User: Which surface of ribose-5-phosphate isomerase B does this 93-residue minibinder cover?

Target sequence: MMKIGMACDHGAYTYKEEIKQMLIDEGHEVVDCGCHDTNSVDYPDMAKACADLVANKEVDKGIVMCGTGIGISIAANKVKGIRCALCTDVTMARLTREHNDANMLSMGQRTTGIETCKDIVHTFLNTPFSEGERHKGRIAKISAIEDAQ

Starting binder: GRIARLLSVRLTIRERWRLEDEIQEALDAMTPEQRRELHRMYREDRAQLRAEVAAEAAASGDPARARRLRRALSEMIVAGMYDVLQRFLRLHQ

Backbone model:
Amino acid sequence: MMKIGMACDHGAYTYKEEIKQMLIDEGHEVVDCGCHDTNSVDYPDMAKACADLVANKEVDKGIVMCGTGIGISIAANKVKGIRCALCTDVTMARLTREHNDANMLSMGQRTTGIETCKDIVHTFLNTPFSEGERHKGRIAKISAIEDAQ
Amino acid sequence: GRIARLLSVRLTIRERWRLEDEIQEALDAMTPEQRRELHRMYREDRAQLRAEVAAEAAASGDPARARRLRRALSEMIVAGMYDVLQRFLRLHQ
Repeated sequence: MMKIGMACDHGAYTYKEEIKQMLIDEGHEVVDCGCHDTNSVDYPDMAKACADLVANKEVDKGIVMCGTGIGISIAANKVKGIRCALCTDVTMARLTREHNDANMLSMGQRTTGIETCKDIVHTFLNTPFSEGERHKGRIAKISAIEDAQ
Repeated sequence: GRIARLLSVRLTIRERWRLEDEIQEALDAMTPEQRRELHRMYREDRAQLRAEVAAEAAASGDPARARRLRRALSEMIVAGMYDVLQRFLRLHQ
């Protein structure tokens, strides 16, 4: 089973809790960064907290949520080593794992129904990176852009 | 009961978004201690509701009713949190 970081802003708390409970019930360990225990729970702060766990290898993958998933994904992607994919369906979840080796998933509570979110999570966590040389090369270019900042 | 209410209540997407906004505003105004208590109340309420749905589905022996119950449980996540929030606010007046 996996160790999974999770975070959200207040606009996605309820879906985050449903997904957290599902993952715990399935035998995963969840490190829940919020949005519950800190003075700052704005999505950039929550994104950074979860992304840091992933970047430091303290968890295997991260899952973040906000109203649309967009803002929290933008913020997570500012952390070195993070490839956070906003997914709205299972095809995106599968392909971002197979092609992009995404280490974080983002979803929106307002934009994606809870059952679809659960399917996205299952696909994201269970799909291995393809190890294709074309994809490795493109990931290296993403890393080079990040390294040049 | 709770099961009958669960099966009968429906929210439009706009109504759900309005409840989400109210929940977010309330959480933004809370201290971390208050948020922890509200979250605990919500988790307990969801766990109890899941157990009640499971018992009703098992007792019915009707796969169609079991599916309706599980769908309703998913569709009423936000409304459930809103109800818990109102209970929290009453307790802390």

Expert: It covers a patch of helices and loops. The target's helices present Tyr13, Thr14, Tyr15 and Ile114, which offer surface for nonpolar contact, along with the acidic Glu17, Glu18 and Glu115. Its loops contribute His10 and Gly11, the stretch from Cys35 to Asn39, and Gln109 and Arg110. The binder meets this patch with its second, third and fourth helices. All structures and outcomes here are computed predictions, with no binding measurements behind them.

User: What happens with tyrosine in place of the binder's Arg46?

Expert: The modelled interaction gets much weaker. Arg46, on the third helix, forms a salt bridge with the target's Glu18, and with tyrosine there the binder has no reliable placement. A neutral ring cannot supply that charge pairing, which suggests that this position needs a positive side chain. The starting design stays.

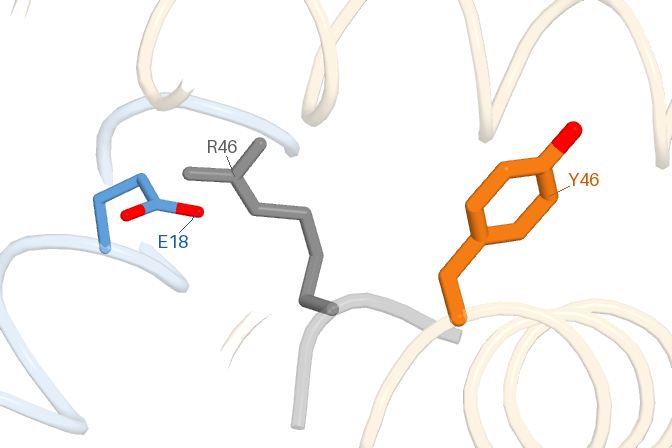
Tyrosine in place of Arg46, overlaid on the earlier pose, with the old side chain gray, the new one orange and the target's Glu18 blue. In every panel, a dashed line is a polar contact in that particular model; the text counts only contacts that most of the models share.

User: What about arginine in place of Trp17, together with phenylalanine in place of His39?

Expert: Computed binding goes down. Trp17, on the second helix, lies against the target's Arg110 and hydrogen-bonds to it through the backbone. Arginine finds no lasting contact, perhaps because the positive charges repel. On the third helix, His39 touches the target's Tyr13 and His36, whereas phenylalanine touches Tyr13 and Cys35. The binder also shifts, bringing its Arg36 against the target's Thr38 and breaking its Arg50 salt bridge to Glu18. This candidate cannot separate the mutations, and neither is kept.

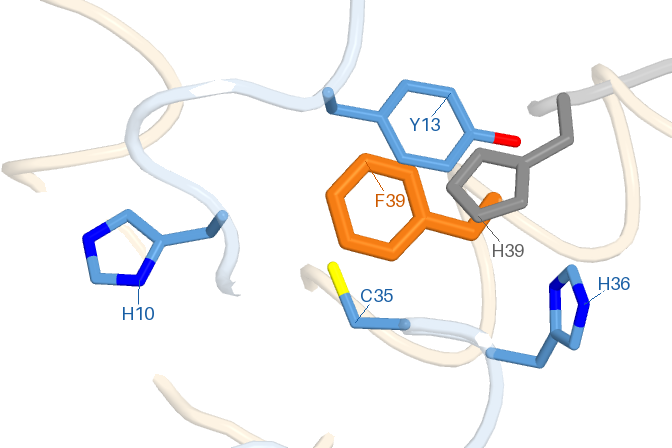
Phenylalanine in place of His39, near the target's His10, Tyr13, Cys35 and His36.

User: How does a candidate fare with arginine in place of Glu20, phenylalanine in place of Leu27 and lysine in place of Arg43?

Expert: It is strongly disfavored by the calculation and is dropped. In the starting binder, Glu20 hydrogen-bonds to the target's Gln109 and pairs with Arg110, Leu27 rests against His10, and Arg43 only grazes Tyr13 and Glu17. The candidate has no dependable bound arrangement. Reversing a charge beside Arg110 is a plausible cause, though the other mutations may contribute.

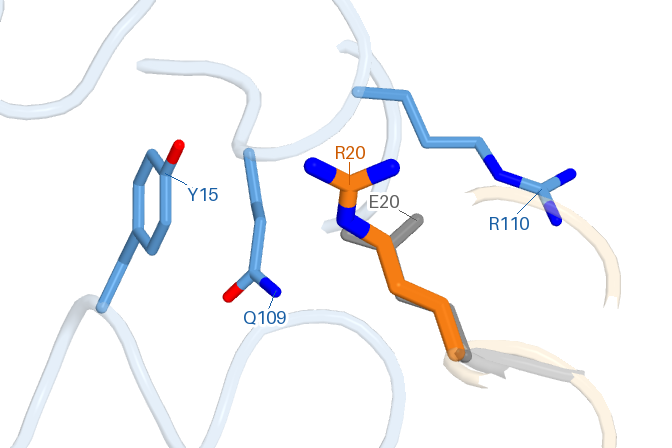
Arginine in place of Glu20, overlaid on the earlier pose beside the target's Tyr15, Gln109 and Arg110.

User: And asparagine in place of Arg16, with glutamine in place of Met81?

Expert: This pair is predicted to destabilize the complex severely, leaving the binder's position uncertain. Arg16, on the second helix, hydrogen-bonds to the target's Tyr15 and the backbone of Gln109. Met81, on the fourth, covers the target's Tyr13 and Thr14. Asparagine may be too short for the first job, and glutamine too polar for the second. The start remains the best design so far.

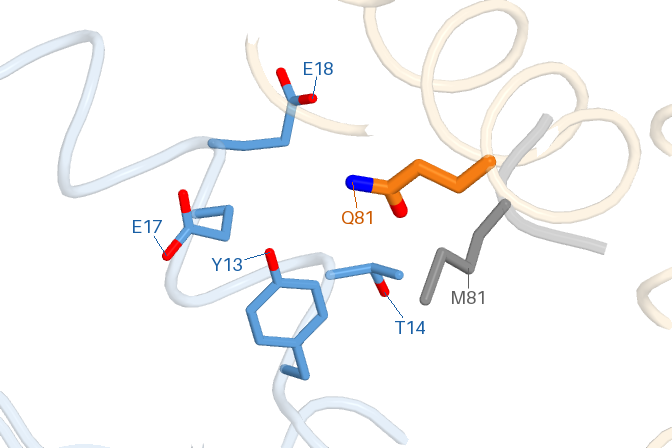
Glutamine in place of Met81, overlaid on the earlier pose near the target's Tyr13, Thr14, Glu17 and Glu18.

User: What comes of glutamate in place of Gln24 and glutamine in place of Arg50?

Expert: Computed binding goes up, although the contacts do not explain why. Gln24 leans on the target's His10, while glutamate sits near the like-charged Asp9. Arg50 pairs with the target's Glu18 and touches Gln21, while glutamine only brushes Glu18. Elsewhere, the binder's Arg35 gains contact with Asp37, and its Asp28 loses a hydrogen bond to His10. The Arg50 salt bridge appears dispensable, and both mutations are carried forward.

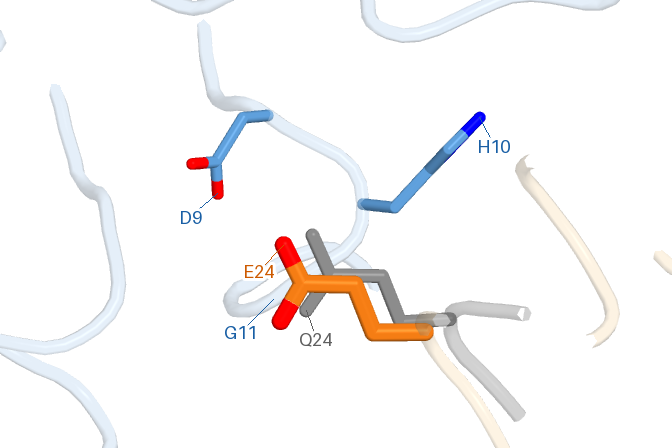
Glutamate in place of Gln24, beside the target's Asp9, His10 and Gly11.

User: On that design, what does methionine in place of Ile77 do?

Expert: The candidate is expected to be a weaker binder. From the fourth helix, either side chain reaches the target's Thr14, Tyr15, Glu18 and Ile114. Among other adjustments, the binder's Glu24 gains a salt bridge to Arg110 and its Asp28 regains the bond to His10, while its Arg35 lets go of Asp37 and Thr38. These mixed changes give no clear cause, but flexible methionine may fit less snugly than branched isoleucine. Ile77 stays.

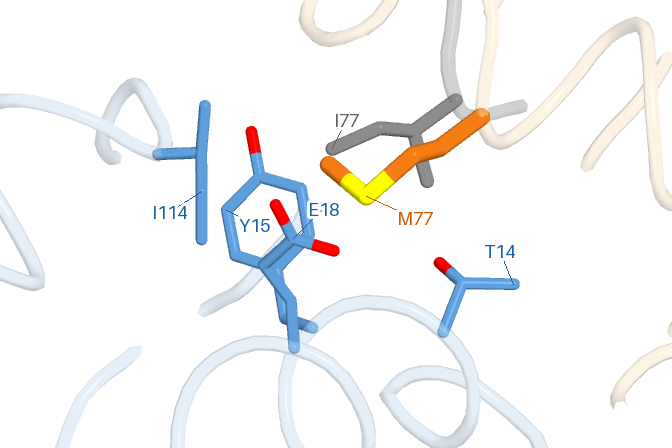
Methionine in place of Ile77, among the target's Thr14, Tyr15, Glu18 and Ile114.

User: What about aspartate in place of Glu24, methionine in place of Arg35 and tyrosine in place of Arg43?

Expert: The modelled interaction gets far weaker, and no trustworthy bound structure emerges. In the best design so far, Glu24 lies near the target's Asp9, Arg35 touches His10 and Asp37 and bonds to the backbone of Thr38, and Arg43 hydrogen-bonds to Tyr13. Removing both arginines from the third helix may cost polar contacts and attraction to an acidic surface, but no single mutation can be blamed. None is kept.

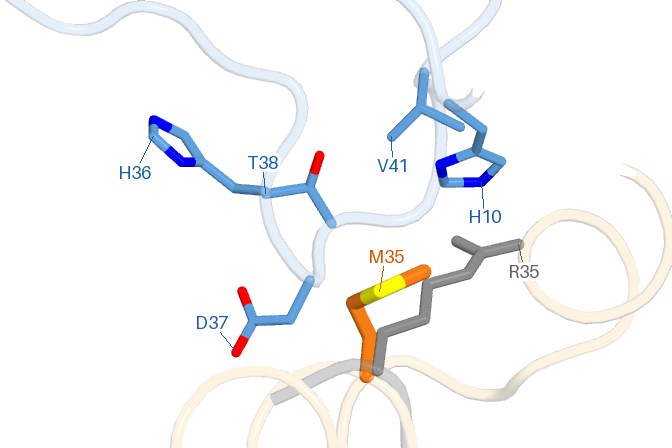
Methionine in place of Arg35, overlaid on the earlier pose near the target's His10, Asp37 and Thr38.

User: And leucine in place of Glu20, with alanine in place of Ser74?

Expert: Computed binding falls sharply, so the pair is set aside. Leucine cannot reproduce the polar bonds from Glu20 to the target's Gln109 and Arg110. Alanine lacks the hydroxyl through which Ser74, on the fourth helix, bonds to the target's Glu115. Either loss could help explain why the binder no longer has a well-defined position.

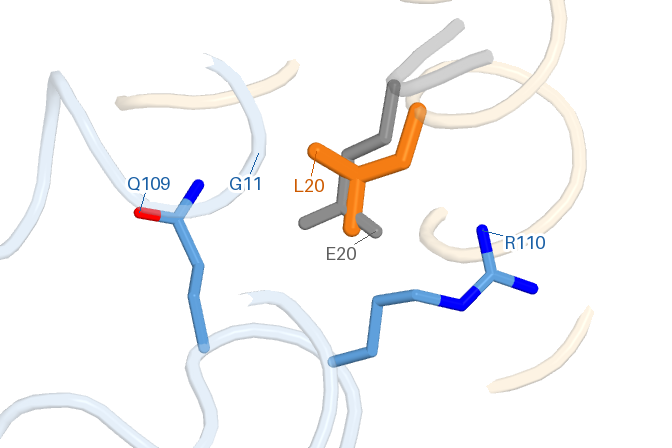
Leucine in place of Glu20, near the target's Gly11, Gln109 and Arg110.

User: What happens with aspartate in place of Glu20 and leucine in place of Ile77?

Expert: The calculation disfavors this candidate heavily. Aspartate still touches the target's Arg110 but loses the salt bridge and the hydrogen bond to Gln109, while the binder's Glu24 pairs with Arg110 instead. Leucine keeps contact with the target's Tyr15, Glu18 and Ile114 but misses Thr14. Both mutations preserve chemical character, so reach or shape probably matters at one or both positions. Neither is carried forward.

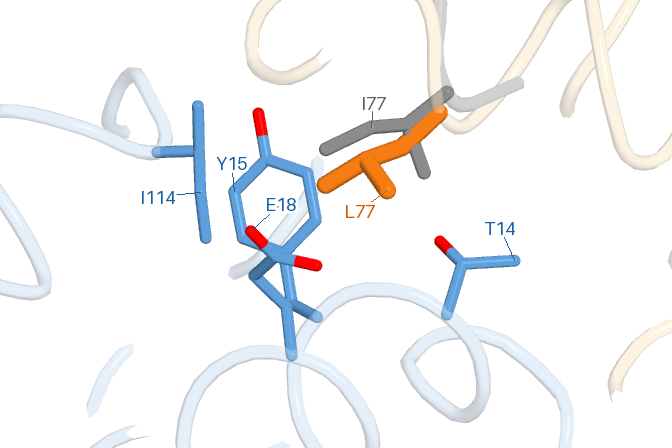
Leucine in place of Ile77, with the target's Thr14, Tyr15, Glu18 and Ile114.

User: How about glutamate in place of Trp17 and tyrosine in place of Met81?

Expert: This is expected to be a much weaker binder, and it cannot be placed on the target with any certainty. Glutamate removes the broad ring that lies against the target's Arg110, and a complementary charge may be no substitute. Tyrosine may also be too bulky and rigid where Met81 meets the target's Tyr13 and Thr14. The best design so far is unchanged.

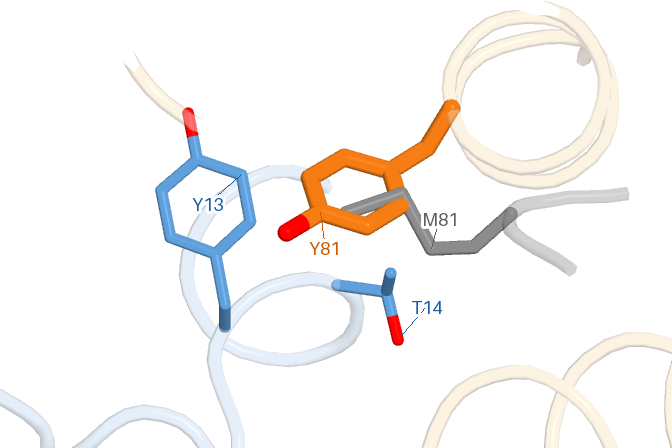
Tyrosine in place of Met81, beside the target's Tyr13 and Thr14.

User: What about asparagine in place of Arg16, this time with leucine in place of Arg36?

Expert: The modelled interaction gets weaker. Asparagine makes no persistent contact where Arg16 bonds to the target's Tyr15 and Gln109. Leucine, on the third helix, still touches the target's Asp37 but cannot keep the salt bridge. The binder's Pro32 gains contact with Asn39, and its Arg35 loses contact with Asp37. The missing polar bonds are a likely cause, and both arginines stay.

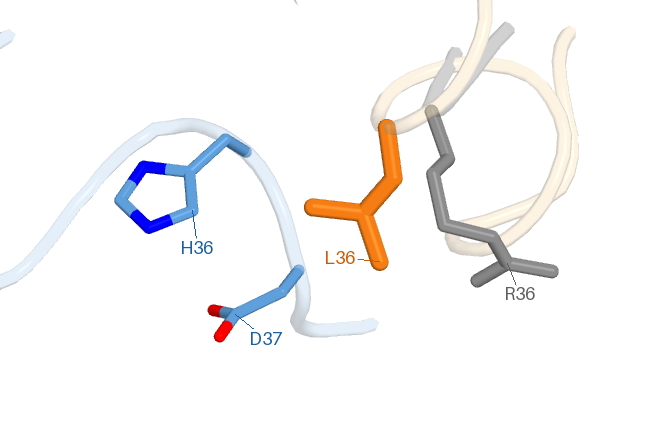
Leucine in place of Arg36, next to the target's His36 and Asp37.

User: What does valine in place of Ile77 do?

Expert: It is predicted to destabilize the complex. Valine retains contact with the target's Thr14, Tyr15 and Glu18 but falls short of Ile114. The binder's Ser74 switches its hydrogen bond from Glu115 to Lys118, and its His39 loses contact with His36. Taken with the methionine result, this suggests that the site suits both the length and the branching of isoleucine, which is retained.

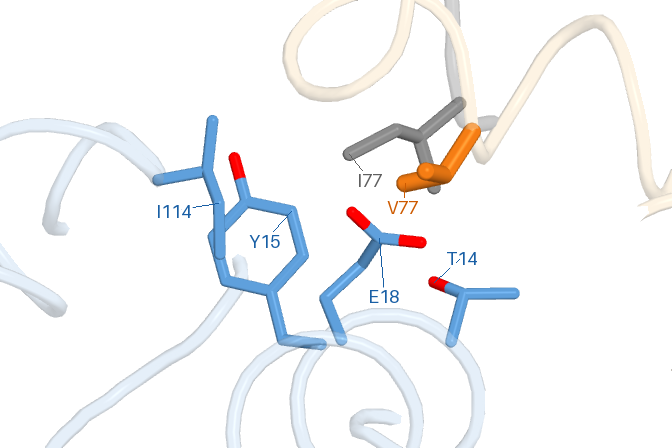
Valine in place of Ile77, with the target's Thr14, Tyr15, Glu18 and Ile114.

User: And asparagine in place of Tyr42?

Expert: Computed binding drops steeply. Tyr42, on the third helix, lies across the target's Tyr13 and Thr14, whereas asparagine holds no consistent contact. The binder's Trp17 also loses its bond to the backbone of Arg110. New hydrogen bonds from the binder's Asp28 to His10 and His39 to Tyr13 do not compensate. Since this mutation stands alone, it points to the large ring as an important part of the interface. Tyr42 stays.

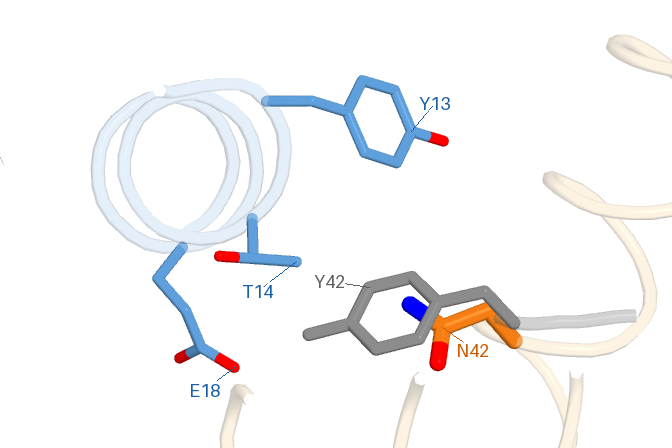
Asparagine in place of Tyr42, near the target's Tyr13, Thr14 and Glu18.

User: What happens with phenylalanine in place of His39 by itself?

Expert: The modelled interaction gets stronger. Phenylalanine keeps histidine's contacts with the target's Tyr13 and His36 and adds Cys35, so a slightly larger, nonpolar ring seems to fill this spot better. The binder's Asp28 regains its bond to His10 and its Glu20 settles against Arg110, while its Arg35 releases Asp37 and Thr38. The earlier setback involving this mutation therefore probably reflects arginine in place of Trp17, though the backgrounds differ. Phe39 joins the best design so far.

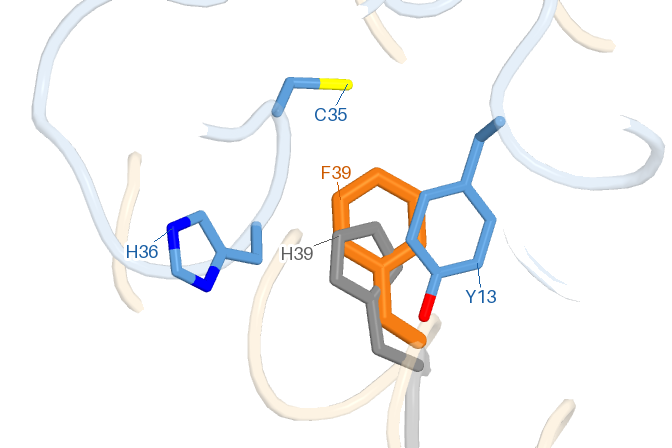
Phenylalanine in place of His39, beside the target's Tyr13, Cys35 and His36.

User: What about methionine in place of Glu24, alanine in place of Arg35 and lysine in place of Arg46?

Expert: This candidate is favored by the calculation, and all three mutations are kept. With Phe39 present, Glu24 lies against the target's His10 and Gly11 and pairs with Arg110. Methionine keeps that close fit without the salt bridge. Arg35 touches the target's Val41, whereas alanine touches Asp37. Lysine preserves the salt bridge to the target's Glu18, consistent with a need for positive charge at position 46. The backbones of the binder's Trp17 and Met30 also gain hydrogen bonds to Arg110 and Thr38, respectively. Alanine may let the binder settle closer to the Thr38 loop, but the gain belongs to the set.

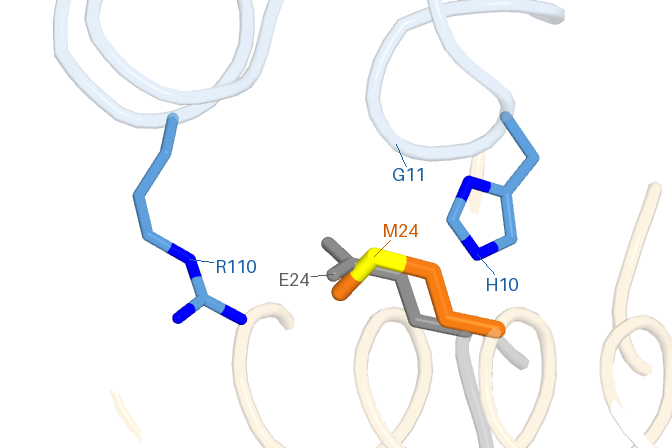
Methionine in place of Glu24, near the target's His10, Gly11 and Arg110.

User: Which design is best overall?

Expert: That last candidate, which is expected to be a much stronger binder than the start. It carries methionine in place of Gln24, alanine in place of Arg35, phenylalanine in place of His39, lysine in place of Arg46 and glutamine in place of Arg50.

Final binder: GRIARLLSVRLTIRERWRLEDEIMEALDAMTPEQARELFRMYREDKAQLQAEVAAEAAASGDPARARRLRRALSEMIVAGMYDVLQRFLRLHQ

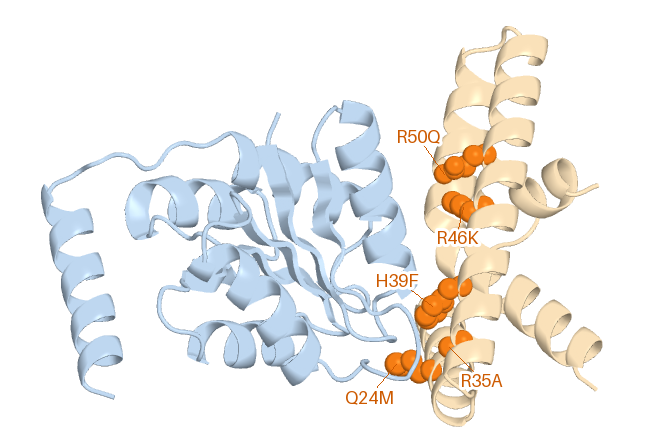
The whole final complex, with the target pale blue, the binder pale orange and the side chains that differ from the start as orange spheres.

User: So what does this target want from a binder?

Expert: The predictions favor well-fitted aromatic and nonpolar side chains around the target's Tyr13, Thr14 and Tyr15. Single mutations support the binder's Phe39, Tyr42 and Ile77, while the case for Met81 rests on combined changes.

Around that core, they favor polar partners with enough reach: binder Glu20 for the target's Gln109 and Arg110, Arg16 for Tyr15 and Gln109, Arg36 for Asp37, Ser74 for Glu115, and lysine or arginine at position 46 for Glu18. The binder's Trp17 offers a broad ring to Arg110. Most of this evidence comes from grouped mutations, so it is less certain. Binder positions 24, 35 and 50 can do without a charge.

The changes to avoid, by these predictions, are a small polar residue at binder position 42, tyrosine at 46, a different size or shape at 77, and combinations that replace Trp17 or that shorten, neutralize or reverse the charge of Glu20.